Side-chain swaps in a minibinder against actin-related protein 2/3 complex subunit 3

The target is actin-related protein 2/3 complex subunit 3 from Panagrolaimus.

Target sequence: MIYDKKYHSSFNDTDYPSIAQMMSLPFKNFYDVKNTNKDIIDEALGFYQQAMDADTYLIHGDADRTLIYLFLFITECCKCCLYAKDALTAWERLRLLVDEKILPIPGDVGFPFNAYYGRPKNAREKYFLRSYLMQLEQECIERFFMIVYKNTDDPREDWLSFGKQTFLGHHFKLNA

Starting binder, 63 residues: SSDIMEMLKFLSKTTVLKFLKELYKDYKEDREIFQEVLDMIAEKEGEEEAEAVERKIKSFDKF

Here is the predicted structure of the unmutated complex.
């Protein structure tokens, strides 16, 4: 089996800090209002379908752990939108996912890949990690929605079908 | 500065406010990082904004 570099973060070689071995990366708007460079969210959305179809996923660095979190989250987005009657209903469900549902983070009971992550060292790290991931999720649903719906009520079925999958060791396997 | 303070610079104002509310609610005695974040807000948004944020967060403590 040959691992393809296309599915791994370009940020693995950067010096940004990590919590729970998950790199905390700036958003593309952080650097410049006119900046068109891709960030970790753009990478996750760009790699998602190929990553979900891969037999195994070898973690190359801490930014890949941020990608994997986003892959888990994008799958939750697909679940929320599956069978939604129109784009407005889908958007409302995505907002509730971010605003109301408490998803497990690395270190929590129920996070599916705890064996491949570290843990927050203390309460400060835990609250920061939760806050960072919340913003990551908020910005992700905006871009996800534009990809899947493209300002129509007819979603891309090739994306939403991933909402029928789980990460409980079925089709997405990690290797550290 | 701590890694957390460097990483907080990436976050939106709304997200920083939520972080401060949770930190203050559960760790009232952790004044060092709470004050460091308020100082960051004062530098970025002005002293009046930092004071408004502080008052808003502390008002939840009275109930």
């Amino acid at each position: 089996m040959i691992y393809d570099k296309k599915y791994h973060s370009s940020f693995n070689d950067t010096d940004y800090p990590s919590i729970a071995q998950m790199m905390s990366l700036p958003f593309k708007n952080f650097y410049d209002v006119k900046n068109t460079n891709k960030d970790i969210i753009d990478e996750a959305l760009g790699f998602y379908q190929q990553a979900m179809d891969a037999d195994t996923y070898l973690i190359h660095g801490d930014a890949d752990r941020t990608l994997i979190y986003l892959f888990l989250f994008i799958t939750e987005c697909c679940k929320c939108c599956l069978y939604a009657k129109d784009a407005l209903t889908a958007w409302e469900r995505l907002r509730l996912l971010v605003d109301e549902k408490i998803l497990p983070i690395p270190g929590d009971v129920g996070f599916p890949f705890n064996a491949y992550y570290g843990r927050p060292k203390n309460a400060r790290e835990k609250y920061f990690l939760r806050s960072y991931l919340m913003q990551l999720e908020q910005e992700c649903i905006e871009r996800f929605f534009m990809i899947v719906y493209k300002n129509t009520d007819d979603p891309r079925e090739d994306w939403l079908s991933f909402g029928k999958q789980t990460f409980l060791g079925h089709h997405f396997k990690l290797n550290a | 500065s701590s890694d957390i303070m460097e990483m907080l610079k990436f976050l939106s104002k709304t997200t920083v406010l939520k972080f401060l509310k949770e930190l203050y609610k559960d760790y009232k005695e952790d004044r060092e990082i709470f004050q460091e974040v308020l100082d960051m807000i004062a530098e970025k948004e002005g002293e009046e904004e930092a004071e408004a944020v502080e008052r808003k967060i502390k008002s939840f403590d009275k109930f």

Every structure and binding outcome here is a computed prediction, with nothing measured.

Next to the starting design, which serves as the current lead, the I4Q mutant is predicted to bind far worse. I4, in the binder's first helix, rests against target R124, E125 and F128. With glutamine, no reliable bound arrangement emerges. A polar amide is probably a poor partner for the ring of F128 and the carbon stems of its charged neighbours.

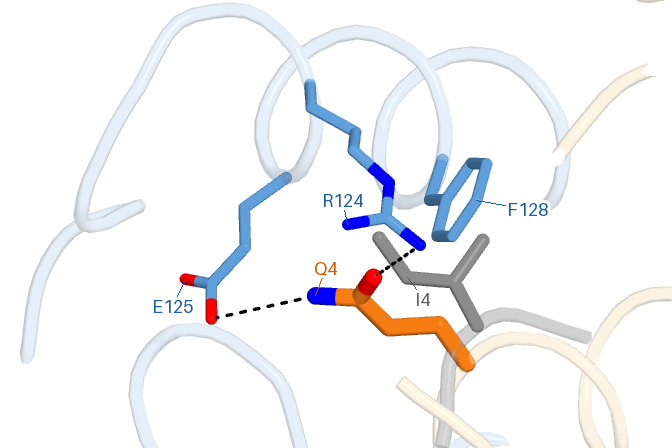
Binder swap I4Q beside target R124, E125 and F128, with the old side chain gray, the new one orange and target residues blue. Each close-up shows one of several predicted models, with close polar atoms joined by dashes; the text follows the consensus of the predictions, so the two can differ.

For I4F, predicted binding deteriorates relative to the current lead. Phenylalanine keeps the position hydrophobic, yet the complex is again uncertain. Shape seems to matter too, and a broad ring may not fit where branched isoleucine does.

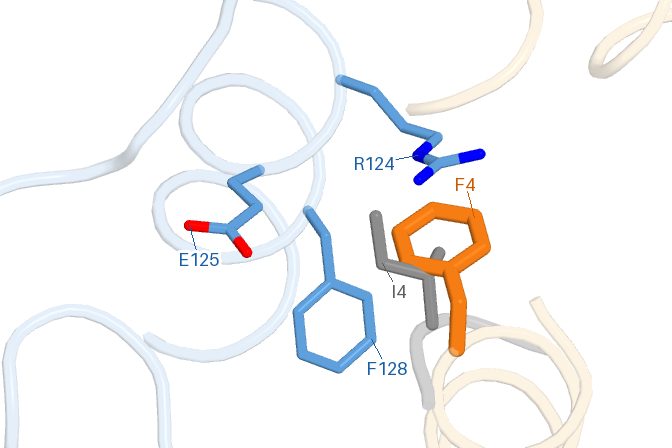
Binder swap I4F with target R124, E125 and F128.

D26L versus the current lead: predicted to be far weaker. D26, in the binder's second helix, lies against target Y127 and hydrogen-bonds to it. Leucine's side chain cannot form that bond, which may be why the mutant has no dependable placement on the target.

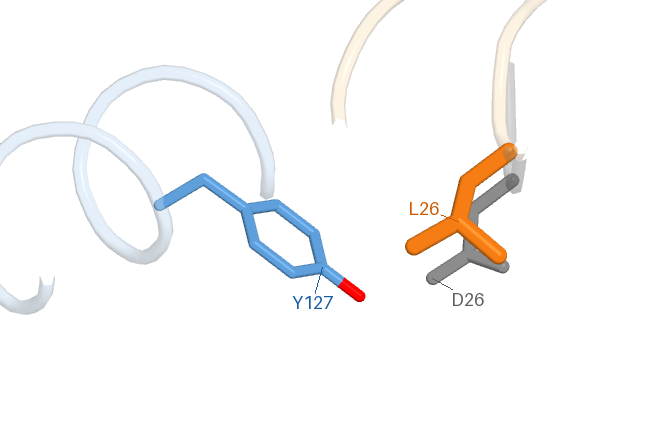
Binder swap D26L with target Y127.

Here L11K with D26Y sharply lowers predicted binding. L11, in the loop after the binder's first helix, nestles among target F128, Y132 and Q135. Lysine brings a charge to that largely aromatic patch, while tyrosine replaces the small partner of target Y127 with a bulky ring. The binding mode becomes uncertain, and either swap could be responsible.

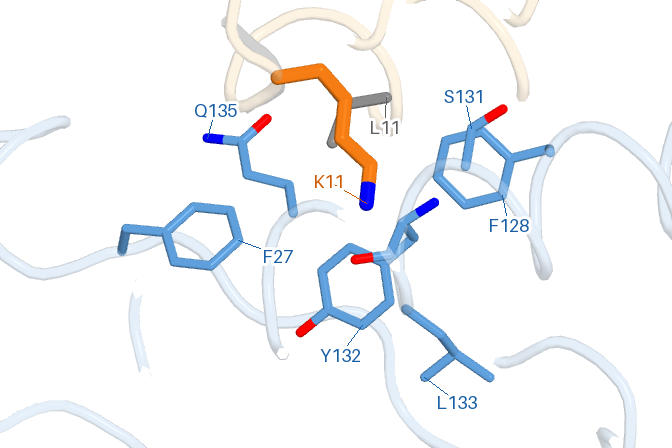
Binder swap L11K, overlaid on the earlier design's pose, with target F27, F128, S131, Y132, L133 and Q135.

Next to the current lead, the I33F mutant is predicted to bind better. Position 33, in the binder's third helix, touches target R124 before and after, but a flat ring plausibly offers arginine a broader surface. Binder L23 also gains contact with target Y127, while D26 stops packing there but keeps its hydrogen bond. I33F is carried forward.

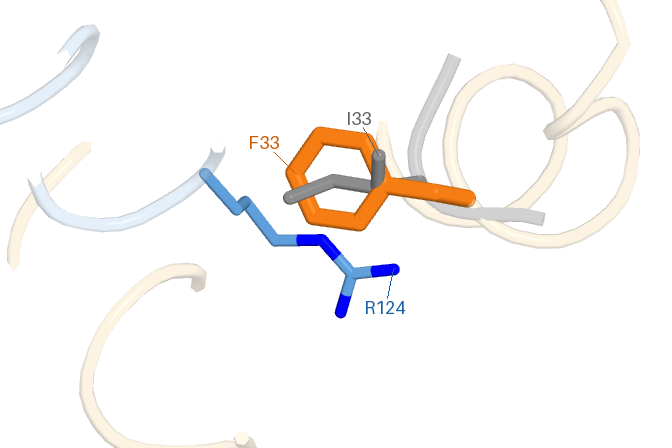
Binder swap I33F with target R124.

For L11N with D30W, modelled binding deteriorates severely. Asparagine puts a short polar group where leucine meets the target's aromatic rings. Tryptophan removes the charge that lets D30, in the loop before the binder's third helix, form a salt bridge with target R124. No convincing complex is found, and the two effects cannot be separated.

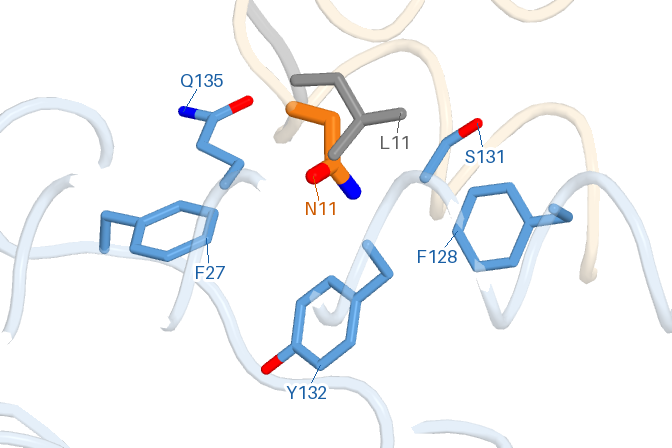
Binder swap L11N, overlaid on the earlier design's pose, with target F27, F128, S131, Y132 and Q135.

S12N with F33D versus the current lead: far weaker in the prediction. Binder loop position 12 keeps its backbone hydrogen bond to target Q135 and adds packing there, and D33 forms a salt bridge with target R124. However, binder L23 parts from target Y127, and binder Y27 from target A123. The new charge pair may not repay the lost ring, though S12N could share the blame.

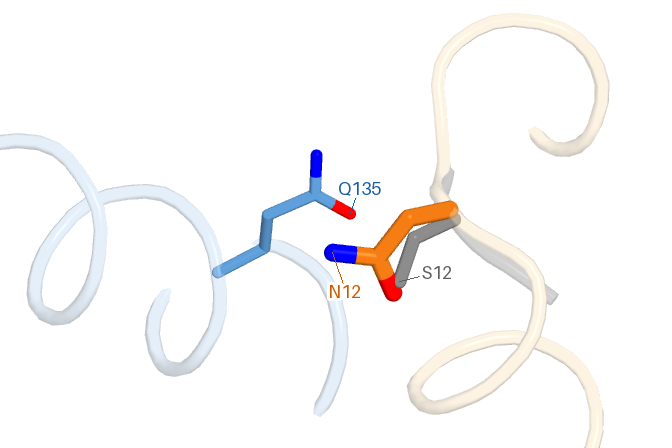
Binder swap S12N with target Q135.

Here I4P with D26Y greatly lowers expected binding, leaving no trustworthy bound structure. Proline can disturb the first helix where the binder meets target R124 and E125, and tyrosine displaces the carboxylate bonded to target Y127. Both positions have already proved sensitive to single swaps.

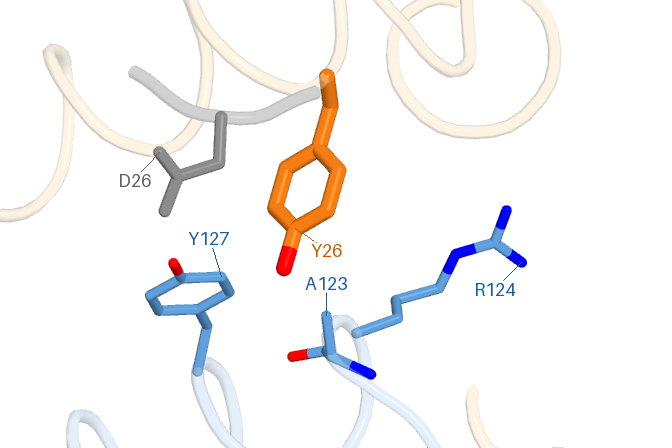
Binder swap D26Y, overlaid on the earlier design's pose, with target A123, R124 and Y127.

Next to the current lead, the mutant carrying D3L and D26Q is predicted to bind much worse. L3, in the binder's first helix, touches target P17 as aspartate does, and Q26 still hydrogen-bonds to target Y127. Farther away, binder F10 loses target S24 and L25, and binder L23 loses target Y127. Preserving the local contacts is evidently not enough, perhaps because the new side chains shift the binder.

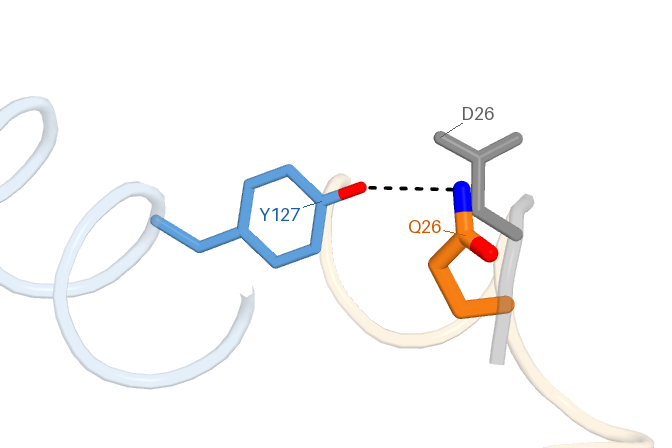
Binder swap D26Q with target Y127.

For T15N with R31E, predicted binding improves. T15, in the binder's second helix, packs against target S131 and Q135 and hydrogen-bonds to the latter. Asparagine gives up the packing but bonds to both Q135 and Q138, a natural pairing of amides. Binder F10 also reaches target F27, and the backbone of binder F19 bonds to target S131. Position 31, in the third helix, has no lasting target contact either way. N15 offers the more visible explanation, but neither swap is tested alone, and both join the current lead.

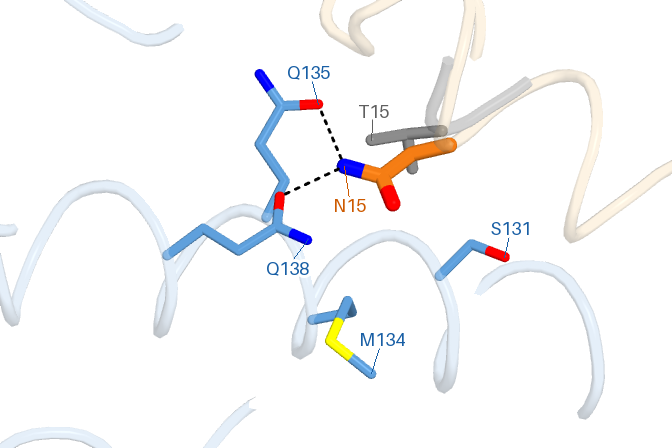
Binder swap T15N with target S131, M134, Q135 and Q138.

I4V with D26T versus the current lead: predicted to be weaker. V4 retains target R124 and E125 and touches F128 as well, while T26 keeps the hydrogen bond to target Y127. Valine is smaller than isoleucine and threonine lacks aspartate's charge, but the contacts do not account for the decline.

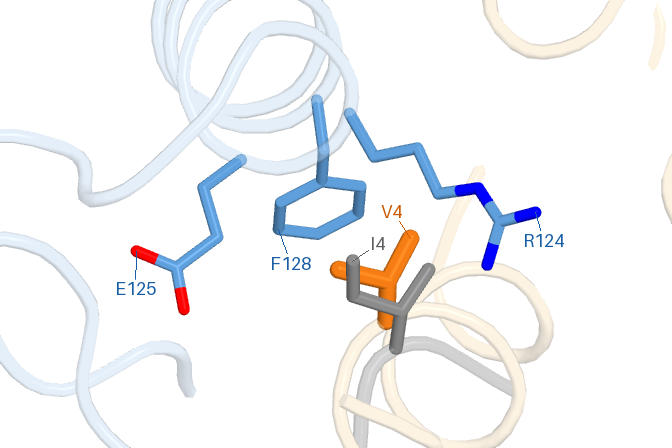
Binder swap I4V with target R124, E125 and F128.

Here D3H with L8F lowers computed binding by a wide margin. H3 only grazes target P17, while F8, in the binder's first helix, meets target F128 as leucine does. Binder F19 loses its backbone bond to target S131, and binder L23 loses contact with target R124. The larger side chains may push the binder out of register.

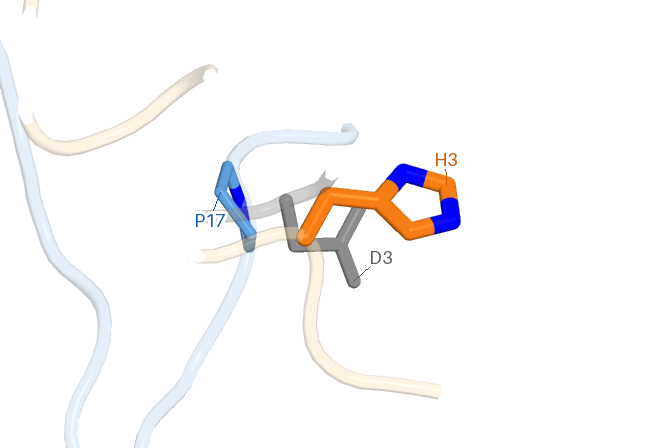
Binder swap D3H with target P17.

Next to the current lead, the mutant with K18Y and F19L, both in the second helix, is predicted to bind far worse. Y18 settles on target M134, which lysine hardly reaches, and binder M7 picks up target S18. L19 keeps target Y127 and F128 but lacks phenylalanine's contact with R124 and the backbone bond to S131. Binder S12 also loses its bond to target Q135. Removing a central ring is a plausible cause, although the swaps are not separated.

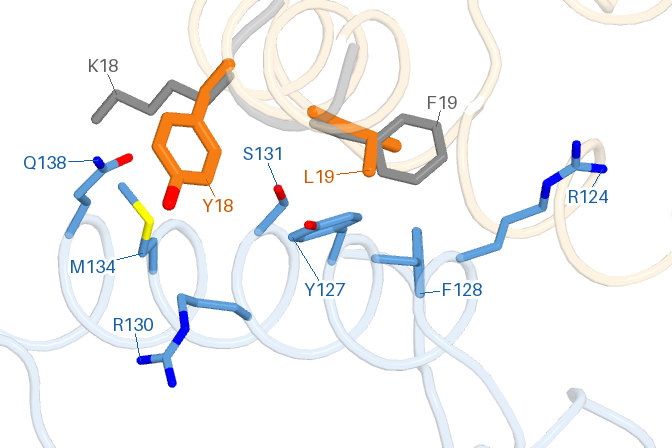
Binder swaps K18Y and F19L with target R124, Y127, F128, R130, S131, M134 and Q138.

For L8A, expected binding deteriorates. Leucine covers part of target F128, which alanine's methyl group scarcely reaches. Binder D26 regains packing on target Y127, but that apparently does not make up for the lost hydrophobic cover.

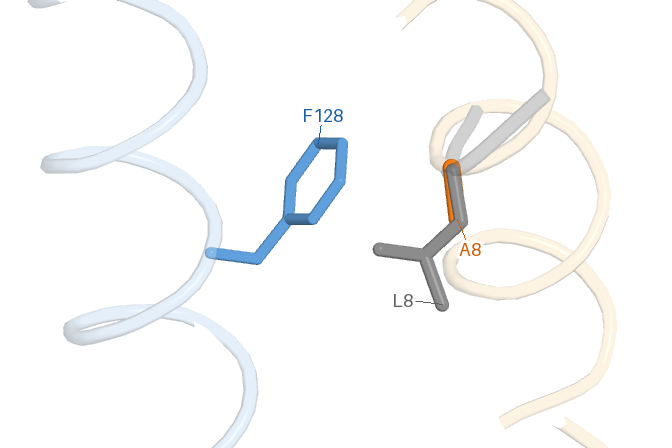
Binder swap L8A with target F128.

F10Y with F33Y versus the current lead: about equivalent in the prediction. Y10, in the binder's first helix, stays on the target loop from S24 to F27 but loses Y16, and Y33 stays on target R124. The backbone of binder N15 gains a bond to target S131, while binder L23 leaves target R124. The added hydroxyls seem tolerated without benefit, and neither is kept.

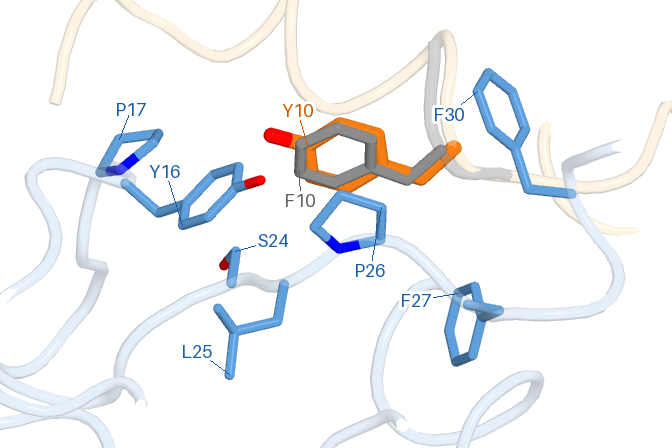
Binder swap F10Y with target Y16, P17, S24, L25, P26, F27 and F30.

Here F10V with N15F keeps predicted binding roughly steady. V10 gives up most of the target loop, touching P26 and Y132. F15 trades asparagine's hydrogen bonds for packing on target M134, Q135 and Q138 and a backbone bond to S131. Binder K18 gains target M134, while binder D3, M7 and L11 lose target P17, S24 and Q135, respectively. Gains around one swap may offset losses around the other. The current lead stays.

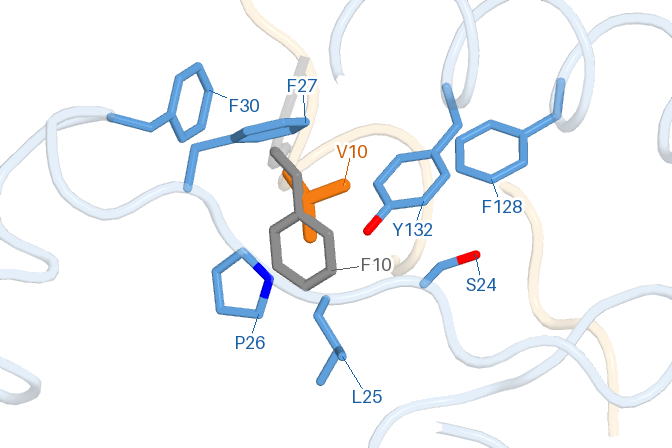
Binder swap F10V with target S24, L25, P26, F27, F30, F128 and Y132.

Next to the current lead, the mutant with L23N and K28P is predicted to bind better. In the second helix, L23 packs against target R124 and Y127, whereas asparagine hydrogen-bonds to R124. Binder D26 now packs on target Y127, and binder Y27 on target R124. Position 28 makes no persistent target contact before or after, though proline may stiffen its loop. Both swaps are carried forward.

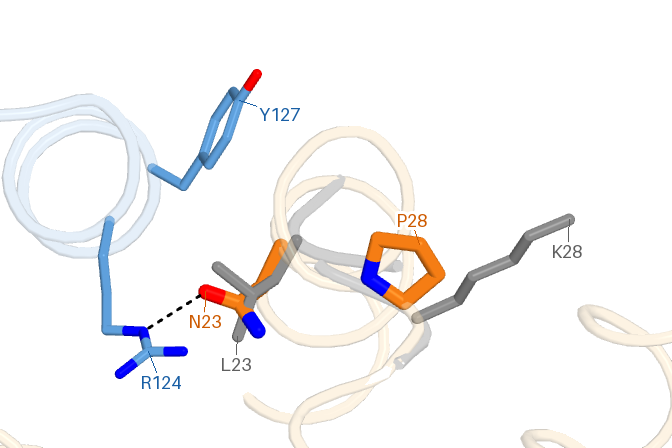
Binder swaps L23N and K28P with target R124 and Y127.

For K21R, modelled binding persists essentially unchanged. Neither residue at this second-helix position holds a contact with the target, and the positive charge is conserved. The swap is not retained.

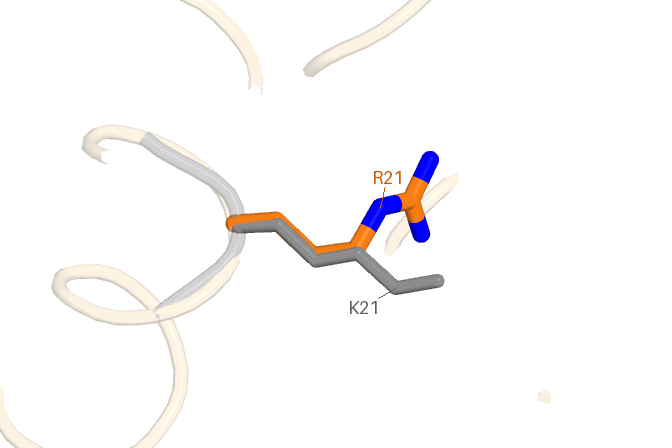
Binder swap K21R, with no target residue close enough to be drawn.

K21R with N23L versus the current lead: predicted to be about equivalent. R21 again stays clear of the target. L23 exchanges the hydrogen bond for packing on target R124 and Y127, and binder Y27 loses target R124. Since K21R alone is neutral, leucine and asparagine appear similarly suitable at 23. That points indirectly to P28 as a source of the earlier gain. The current lead is unchanged.

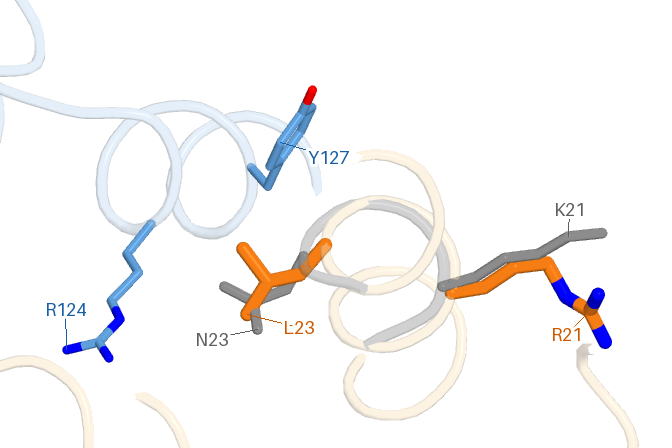
Binder swaps K21R and N23L with target R124 and Y127.

The best design overall carries T15N, L23N, K28P, R31E and I33F. Its modelled interface is confident, and it is predicted to bind far better than the start.

Final binder: SSDIMEMLKFLSKTNVLKFLKENYKDYPEDEEFFQEVLDMIAEKEGEEEAEAVERKIKSFDKF

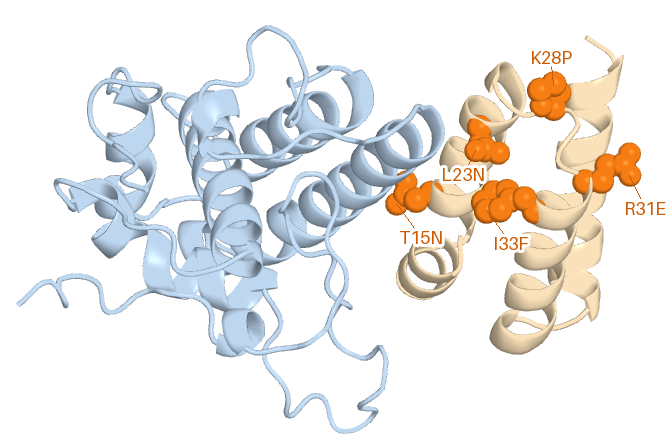
The whole final complex, with the target pale blue, the binder pale orange and side chains that differ from the start as orange spheres.

The predictions favor a binder that covers the target helix from A123 to Q138, with hydrophobic side chains around F128 and Y132. Binder M7, L8, L11 and F19 supply that cover, with I4 alongside. Isoleucine at 4 and leucine at 8 fare better than the larger or smaller residues tried. Binder M7 and F10 also reach the neighbouring target loops, although valine is tolerated at 10 when paired with F15.

Around target R124 and Y127, the predictions favor an aromatic ring at binder position 33, aspartate at 30 for the salt bridge, and aspartate at 26, where every mutant with a replacement fares worse. Position 23 accepts asparagine or leucine. At the other end, the backbone of binder S12 and the amide of N15 suit target Q135 and Q138. P28 and E31 arrive in favored pairs without steady target contact, so any benefit is probably indirect.

The swaps to avoid are glutamine or phenylalanine at 4, alanine at 8 and leucine at 26. Polar residues at 11, aspartate at 33, a smaller residue at 19 and replacements for D3 or D30 are also disfavored, though only on evidence from paired swaps. An added salt bridge or preserved hydrogen bond does not ensure better predicted binding when packing is lost elsewhere.